Substitutions in a minibinder against a Kordiimonas lacus antitoxin-domain protein

An arginine stands out from one helix of this binding site, offering both a positive charge and a long stem to pack against. It belongs to the target, the antitoxin Xre/MbcA/ParS-like toxin-binding domain-containing protein from Kordiimonas lacus. The binder was a helical miniprotein of 68 residues. Nothing here was measured: the complexes were computed, and effects on binding were estimated from their modelled interfaces.

Target sequence: MIEVPDMTPASNTRAATLILRLFSLWNLSNEIAYKLLGHSSKSTLQSWEKNSGELSISQSDLIRIGALLDIHAQLRTLFGSPENVYHWIHRDNSEFSGHSPLSVMMSGEDGIGQVRQYLSWSPKLGQFQG

Starting binder: MSKEEKRFEKAAKKALKKLEKKGELDEEDEALKKQVEFMIENRDKLDLDDAASIIMIYADDEIEEQLQ

Co-folded model of the target and the binder:
Amino acid sequence: MIEVPDMTPASNTRAATLILRLFSLWNLSNEIAYKLLGHSSKSTLQSWEKNSGELSISQSDLIRIGALLDIHAQLRTLFGSPENVYHWIHRDNSEFSGHSPLSVMMSGEDGIGQVRQYLSWSPKLGQFQG
Amino acid sequence: MSKEEKRFEKAAKKALKKLEKKGELDEEDEALKKQVEFMIENRDKLDLDDAASIIMIYADDEIEEQLQ
């Protein structure tokens, strides 16, 4: 198994721009935002916010950014209103043992993956359930 | 085909179609094209969910539009 090829610095700027907009729409504190990305240091996220030049983003962060953007895309498919799209991750959910999807995404090594997989089934379940 | 393979194929096709429609490619577009073509050629050696996640950041115009 080989690693995914490195992206250009300008492509990293796009990734940072998109994920910071998503974090803002989700109304996340910087502390929660950096935890979703798996960083131990807040200074890395602060450098993305300044974005005054070319950025270096780790492959693991790029993969997490893509997964989070996919979650957003799935929520857009499932819900017709911005209120539901951007509040769902904060709502306690019985499918996650009463925890919010956000708390699931912040826990364990694959919390983001668990939420992503749940949503990949939900648009079909939503159509089925009505 | 597995779910991972389907996600990867969809993402890769979308990226290449976007570049084809653009016609005249800048340096960043050429780099993206080369990276996607490399991933397609080496797909049996890659984690396809990771590859699809990376491609989607750069190829999916709907994400950018939705976040504006």
């Amino acid at each position: 198994m080989i690693e995914v090829p490195d992206m250009t610095p300008a492509s990293n700027t796009r990734a940072a721009t998109l994920i910071l907009r998503l974090f803002s729409l989700w109304n996340l504190s910087n502390e929660i935002a950096y935890k979703l990305l798996g960083h131990s240091s807040k200074s890395t996220l602060q450098s993305w916010e300044k974005n005054s030049g070319e950025l270096s983003i780790s492959q693991s962060d790029l993969i997490r950014i893509g997964a989070l953007l996919d979650i957003h895309a799935q929520l857009r498919t499932l819900f017709g209103s911005p209120e539901n799209v951007y509040h769902w991750i904060h709502r306690d959910n019985s499918e996650f043992s009463g925890h919010s999807p956000l708390s699931v995404m912040m826990s364990g090594e694959d919390g983001i993956g668990q939420v992503r997989q749940y949503l990949s089934w939900s648009p079909k379940l939503g159509q089925f359930q009505g | 085909m597995s779910k991972e393979e389907k996600r990867f194929e969809k993402a890769a096709k979308k990226a290449l179609k976007k570049l084809e429609k653009k016609g005249e490619l800048d340096e960043e577009d050429e780099a993206l094209k080369k990276q996607v073509e490399f991933m397609i050629e080496n797909r049996d050696k890659l984690d396809l969910d990771d590859a699809a996640s990376i491609i989607m950041i750069y190829a999916d115009d709907e994400i950018e539009e939705q976040l504006q």

That arginine is Arg14, and in the starting model it formed a salt bridge with the binder's Glu64. The binder's second helix lay along the target's N-terminal loop, while its third and fourth helices met the target's helical surface. Each design below was made from the baseline, meaning the best binder up to that point, and compared with it.

Design 1. Y58F removed the hydroxyl from Tyr58, in the binder's third helix. The tyrosine had packed against the target's Met7, Ser11 and Arg14 and hydrogen-bonded to the Ser11 backbone. What the substitution did to predicted binding was essentially nothing. Phe58 kept the packing on Met7 and Ser11 but lost the hydrogen bond and the Arg14 contact, which suggested that the ring was sufficient in this setting. The baseline stood.

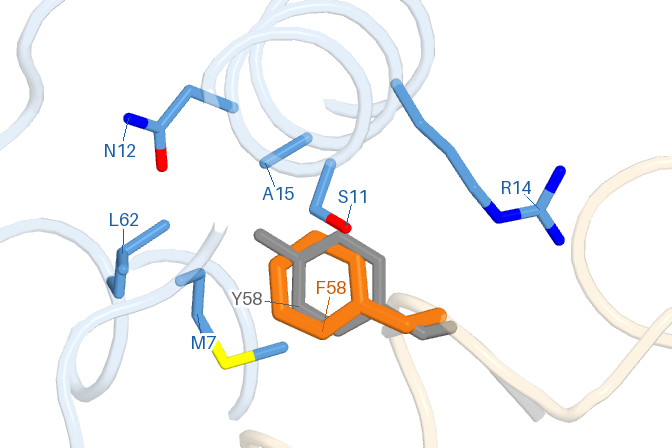
Y58F beside target Met7, Ser11, Arg14 and Leu62, with the old side chain in gray, the new one in orange and the target's residues in blue. Each close-up shows one of several predicted models, with close polar atoms joined by dashes; some don't hold up in repeat predictions, and the text doesn't count them.

Design 2. D47F and E64A replaced two acidic residues. The binder's Asp47, in a loop, had grazed the target's Met1, and Glu64, in the fourth helix, had paired with Arg14 and rested on target Leu18. The thing to know about this pair is that it left the predicted interaction about where it was. Phe47 settled against Met1, while Ala64 hardly reached its former partners. Either the salt bridge was worth little or gains elsewhere offset its loss. Neither substitution was kept.

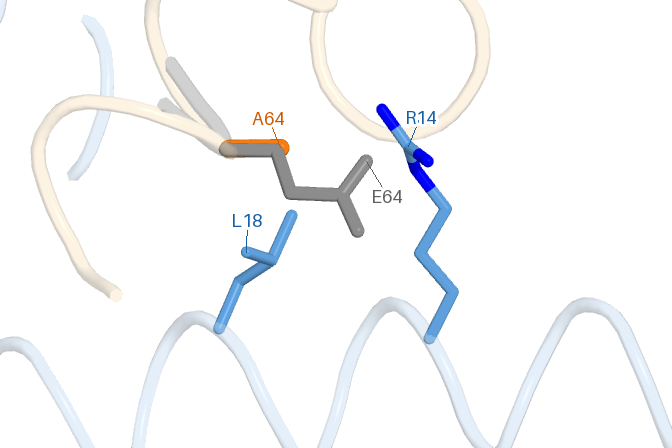
E64A beside the target's Arg14 and Leu18.

Design 3. K34R and F38M both fell in the binder's second helix. Lys34 had made no lasting contact with the target, while Phe38 had lain against the target's Ile2 and Pro5. When the two were introduced, predicted binding improved. Arg34 also stayed clear of the target, and Met38 packed on Pro5. Elsewhere, binder Ile57 gained packing on target Arg14, and binder Glu62 on target Arg76. A flexible methionine may have let the helices settle better, but the two effects could not be separated. This design became the baseline.

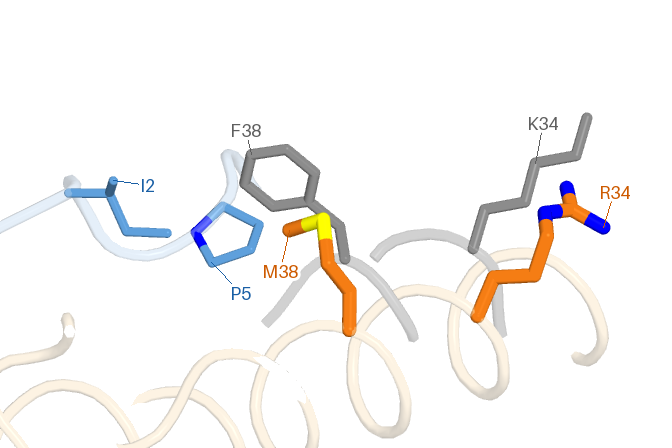
F38M and K34R, with the target's Ile2 and Pro5.

Design 4. Consider K6E, R7K and Q66M. In the binder's first helix, Lys6 had no steady partner, and Arg7 had hydrogen-bonded to the target's Gln117 and Ser120 while sitting near the like-charged Arg116. In the fourth helix, Gln66 had touched target Leu25 and hydrogen-bonded to target Tyr86. Together the substitutions raised predicted affinity, and the binder shifted its pose. Glu6 remained away from the target, and Lys7, still near Arg116, formed a salt bridge with target Asp70. Met66 packed on the target's Ala73 and Arg76, with backbone hydrogen bonds to His72 and Arg76. The binder's Asp49 and Asp50 also engaged Arg116, through a backbone hydrogen bond and a salt bridge respectively. Better charge pairing plausibly helped, though no single substitution could claim the gain. All three were carried forward.

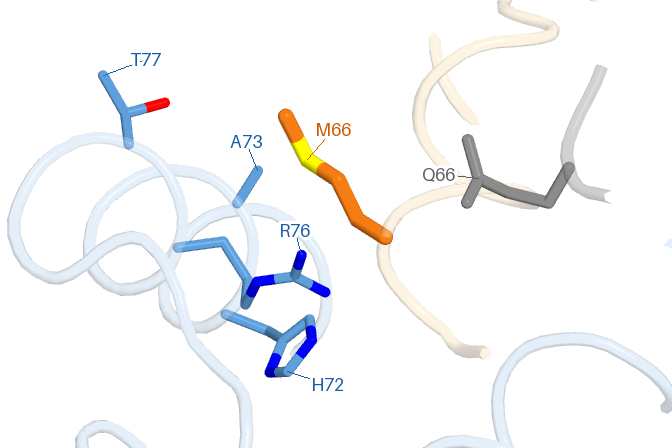
Q66M near the target's His72, Ala73 and Arg76, with the old binder laid onto the new pose.

Design 5. Y58F was tried on the new baseline, where the binder's Tyr58 packed against the target's Met7, Ser11 and Leu62. Here is what it did this time: it lowered predicted affinity. Phe58 touched the same residues, so the contacts did not explain the drop. The comparison with design 1 showed that a substitution can fare differently once its surroundings change. The tyrosine stayed.

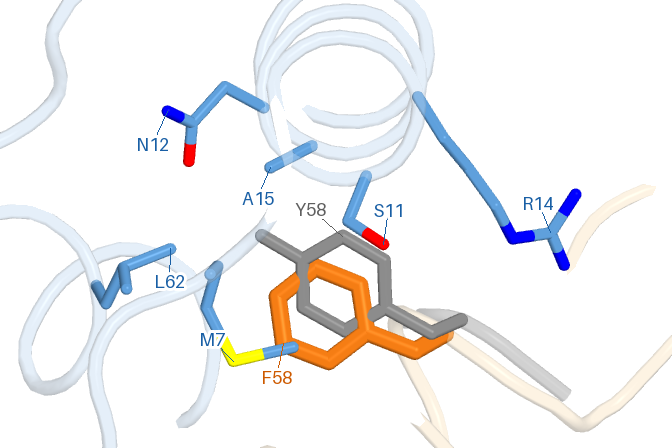
Y58F among the target's Met7, Ser11, Ala15 and Leu62.

Design 6. L32V, L46Y and M56Y were made together. The binder's Leu32 had no steady target contact, its loop residue Leu46 had rested on target Val4, and Met56, in the third helix, had packed on target Leu69 and Asp70. Their effect on predicted binding was to reduce it sharply. Val32 remained out of contact, and Tyr46 spread along the target's loop from Ile2 to Pro5. Tyr56, however, left Leu69 and only brushed Asp70 and Arg116. A rigid ring may have fitted poorly where methionine could bend, although any of the three could have contributed. The baseline was unchanged.

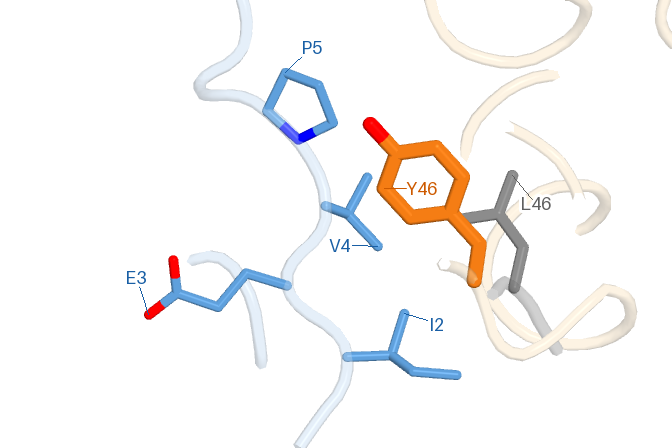
L46Y along the target's Ile2, Glu3, Val4 and Pro5.

Design 7. E4D shortened a first-helix residue that had no steady target contact, and L46M replaced the binder's leucine that lay on target Val4. The pair greatly weakened the predicted interaction. Asp4 found no partner, and Met46 scarcely reached Val4. The binder's Asp49, Asp50 and Ser53 all lost their polar bonds to target Arg116. Leucine may have helped position the start of the third helix, though a contribution from E4D could not be excluded. Both were dropped.

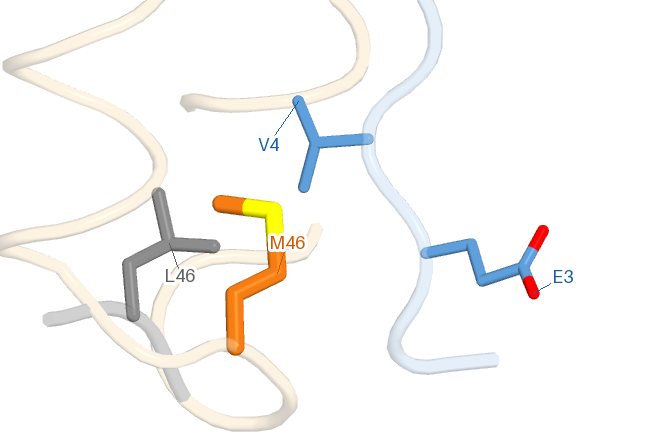
L46M next to the target's Glu3 and Val4.

Design 8. E28D took one methylene from the binder's Glu28, which had packed on target Ala10 from the second helix. With it introduced, predicted binding became much weaker. Asp28 turned to target Thr8, packing and hydrogen-bonding there, and the binder's Met56 lost its hold on target Leu69 and Asp70. Aspartate is shorter than glutamate and less favorable in helices, so it may have disturbed the seating of the binder beyond its own position. Glu28 was retained.

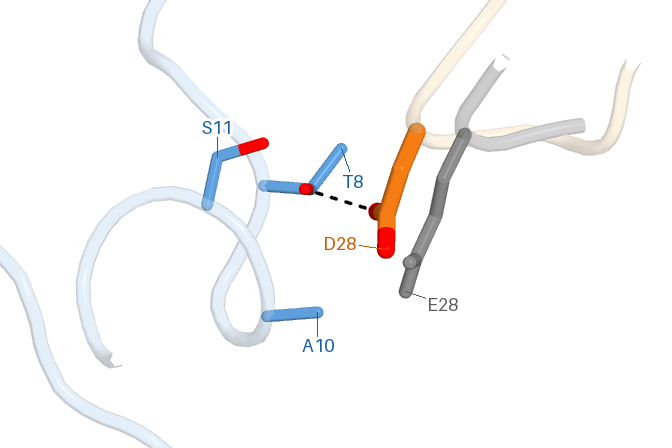
E28D near the target's Thr8, Ala10 and Ser11.

Design 9. Consider D50Q and L67W. The binder's Asp50 had packed on target Ile63 and paired with Arg116. Its Leu67, near the end of the fourth helix, had nestled among the target's Leu18, Arg21, Leu22, Leu25, Leu69 and His72. Predicted affinity fell far below the baseline. Neutral Gln50 kept the packing but lost the salt bridge. Trp67 reached target Tyr86 but left Leu18 and Leu69, as though too large to sit in the leucine-lined hollow. Lost charge and excess bulk were both plausible causes, and neither substitution was kept.

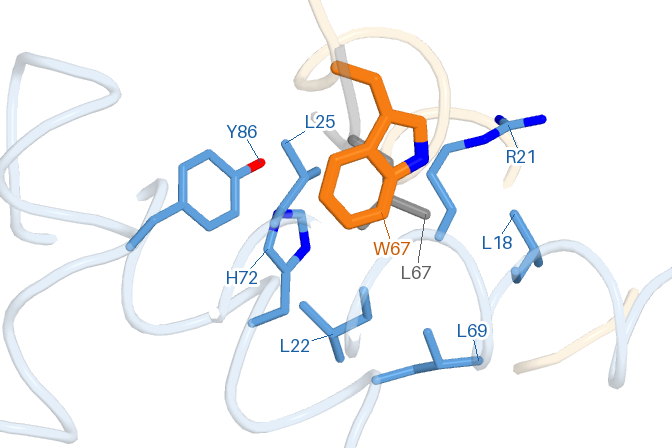
L67W among the target's Leu18, Leu22, Leu25, Leu69, His72 and Tyr86.

Design 10. S53L and I63L placed leucines in the binder's third and fourth helices. Ser53 had sat against target Gly66 and hydrogen-bonded to Arg116, and the binder's Ile63 had packed on target Leu69. Here is what they did: they lowered predicted affinity. Leu53 touched the target's Gly66, Ala67, Asp70 and Arg116, while Leu63 moved over to target Leu18. The serine's hydrogen bond was gone, as were the bonds from binder Asp49 and Asp50 to Arg116. Added packing apparently did not repay the loss of this polar network, though the move at position 63 may also have mattered. The baseline held.

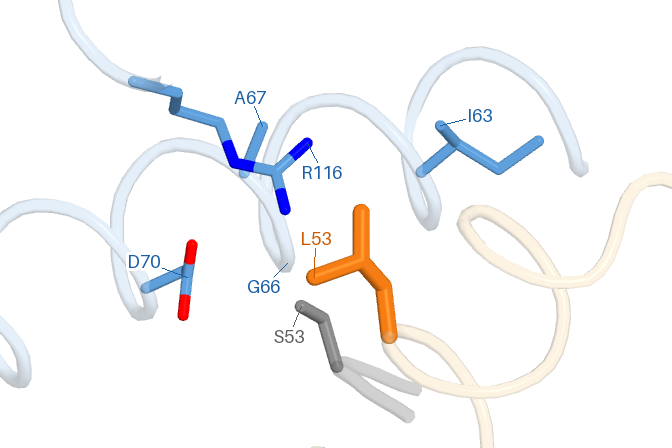
S53L beside the target's Gly66, Ala67, Asp70 and Arg116.

Design 11. Q35L replaced Gln35, in the binder's second helix, which had packed against the target's Pro5 and Met7. What this variant did to predicted binding was improve it. Leu35 kept both contacts and added target Val4. The binder's Glu27, Ala31 and Leu46 also gained packing on the target's Thr8, Met7 and Ile2 respectively. Valine, proline and methionine present a nonpolar surface, which probably suited leucine better than an amide. Made alone, this substitution could be credited with the gain, and it joined the baseline.

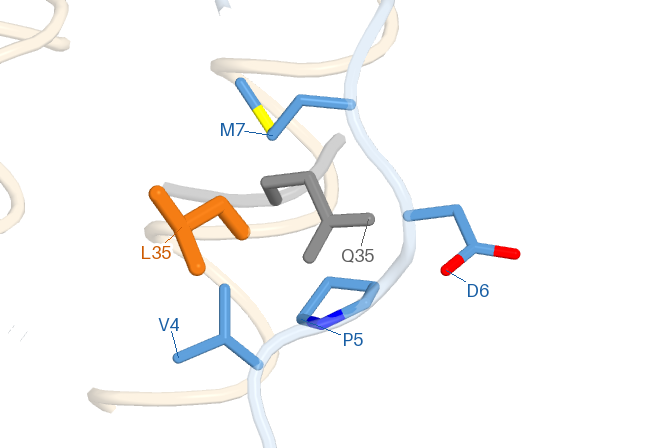
Q35L against the target's Val4, Pro5, Asp6 and Met7.

Design 12. Y58F was combined with D60S. The binder's Tyr58 had packed on the target's Met7, Ser11 and Leu62, and Asp60, in the following loop, had made a backbone hydrogen bond with target Arg14. The thing to know about this combination is that it strengthened the predicted interaction. Phe58 and Ser60 made the same contacts as their predecessors, leaving no visible explanation. Y58F alone had not helped earlier, but the baseline had since changed, so the gain could not be assigned to D60S. Both were carried forward.

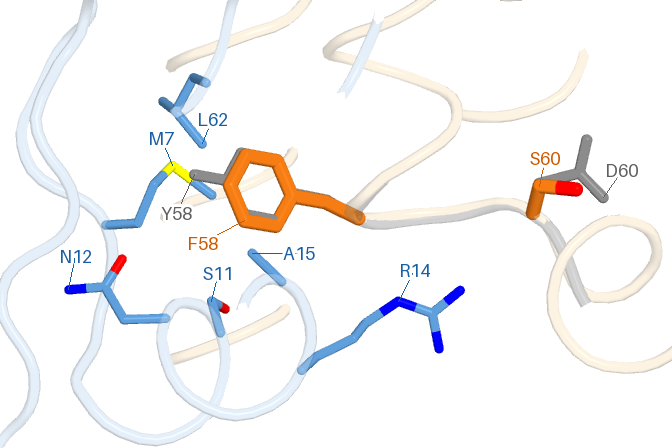
Y58F and D60S, with the target's Met7, Ser11, Arg14 and Leu62.

Design 13. D50V and F58D removed one negative charge from the binder's third helix and added another. Asp50 had paired with target Arg116, and Phe58 had packed on the target's Met7, Ser11 and Leu62. Once they were introduced, predicted binding weakened greatly. Val50 touched the target's Val4 and Ile63 but could form no salt bridge. Asp58 hydrogen-bonded to Ser11 and gave up Met7 and Leu62, while the binder's Ala31 and Leu35 also came off Met7. Each substitution probably mismatched its surroundings, one being nonpolar beside a charge and the other charged beside a nonpolar patch. The baseline remained.

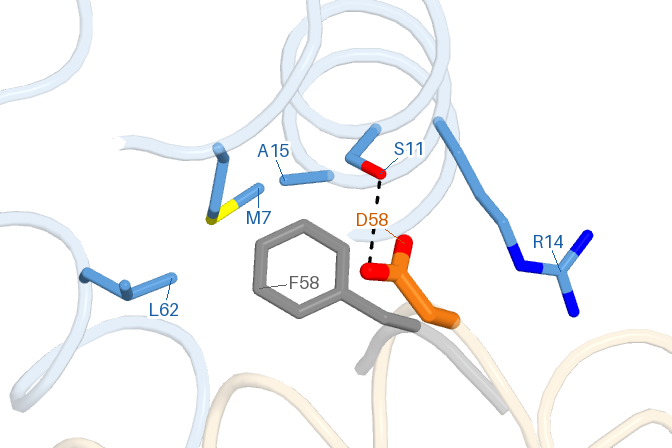
F58D near the target's Met7, Ser11, Arg14 and Leu62.

Design 14. Consider I57K. From the binder's third helix, Ile57 had packed among the target's Ala15, Leu62, Ile65 and Gly66, with a backbone hydrogen bond to Arg14. Predicted affinity was lowered severely, and the variant could not be placed reliably on the target. There were therefore no trustworthy new contacts to read. The likely reason was the cost of burying a charge in a nonpolar pocket with no acidic partner. Ile57 stayed.

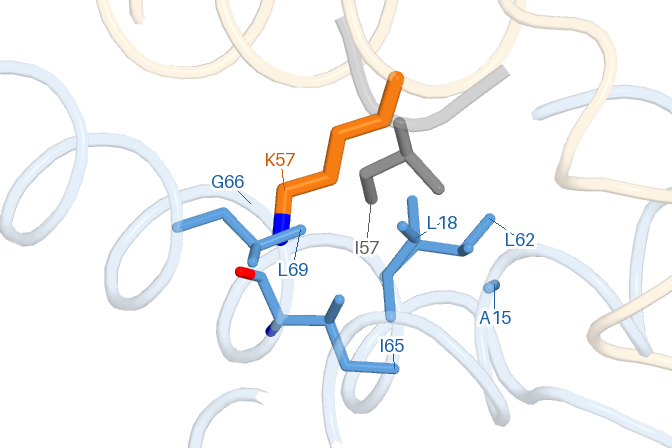
I57K among the target's Ala15, Leu62, Ile65 and Gly66, with the variant laid onto the earlier design's pose.

Design 15. E64V replaced the binder's Glu64, which had packed against target Arg14 and formed a salt bridge with it. Here is what it did: it kept predicted affinity about the same. Val64 only skimmed the target's Arg14 and Leu18. As design 2 had hinted, the salt bridge seemed dispensable, perhaps because water competes well for such charges. With no gain, the baseline kept Glu64.

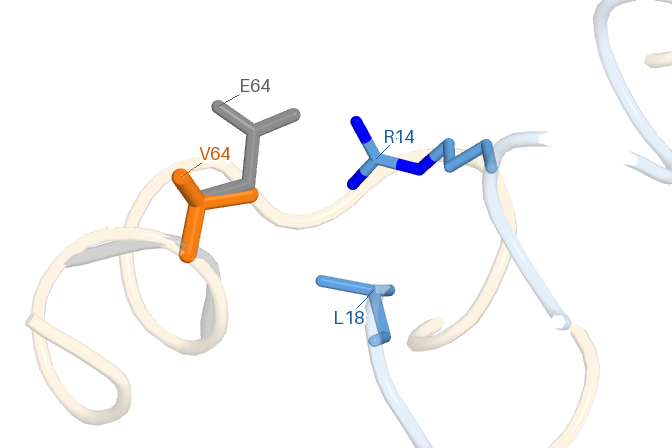
E64V beside the target's Arg14 and Leu18.

Design 16. E28I and N42S lay toward opposite ends of the binder's second helix, where Glu28 had packed on target Ala10 and Asn42 on target Ile2. Their effect on predicted binding was to reduce it. Ile28 still touched Ala10, but Ser42 made no steady contact. The binder's Met38 and Lys45 also left Ile2, and its Leu35 left target Met7. A looser hold on the target's loop was the likely cause, though either substitution could have produced it. Neither was kept.

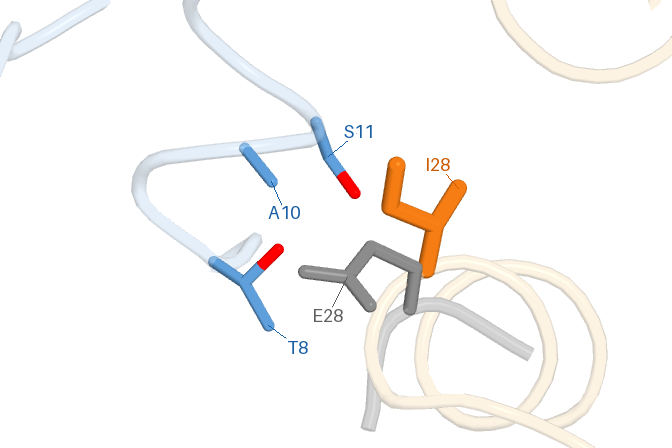
E28I near the target's Thr8, Ala10 and Ser11.

The best binder overall was design 12, carrying K6E, R7K, K34R, Q35L, F38M, Y58F, D60S and Q66M. It was predicted to bind far better than the starting binder, and its interface was modelled with confidence.

Final binder: MSKEEEKFEKAAKKALKKLEKKGELDEEDEALKRLVEMMIENRDKLDLDDAASIIMIFASDEIEEMLQ

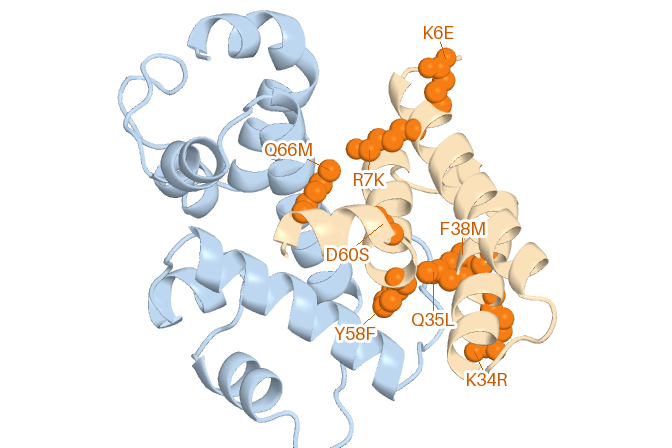
The whole final complex, with the target in pale blue, the binder in pale orange and the side chains that differ from the start as orange spheres.

The predictions favored a nonpolar center for this interface. Binder position 57 suited isoleucine in the pocket formed by the target's Ala15, Leu62, Ile65 and Gly66, and position 58 suited an aromatic ring over Met7 and Leu62. Along the target's N-terminal loop, leucine at binder position 35 gave the clearest single gain, with Met38, Asn42 and Leu46 covering Ile2. Binder Met56, Met66 and Leu67 completed the packing on the target's helices, although their individual roles were never isolated.

Around that center, the predictions favored an acid at binder position 50 and a small hydrogen-bonding residue at 53, both facing target Arg116, along with Lys7 paired to target Asp70. Every design that broke the salt bridge to Arg116 fared worse, whereas the one from binder Glu64 to target Arg14 could be given up. The models argued against a charge at binder position 57 and against shortening Glu28 to aspartate. Less directly, they also discouraged a charge at 58 and large rings at 56 or 67.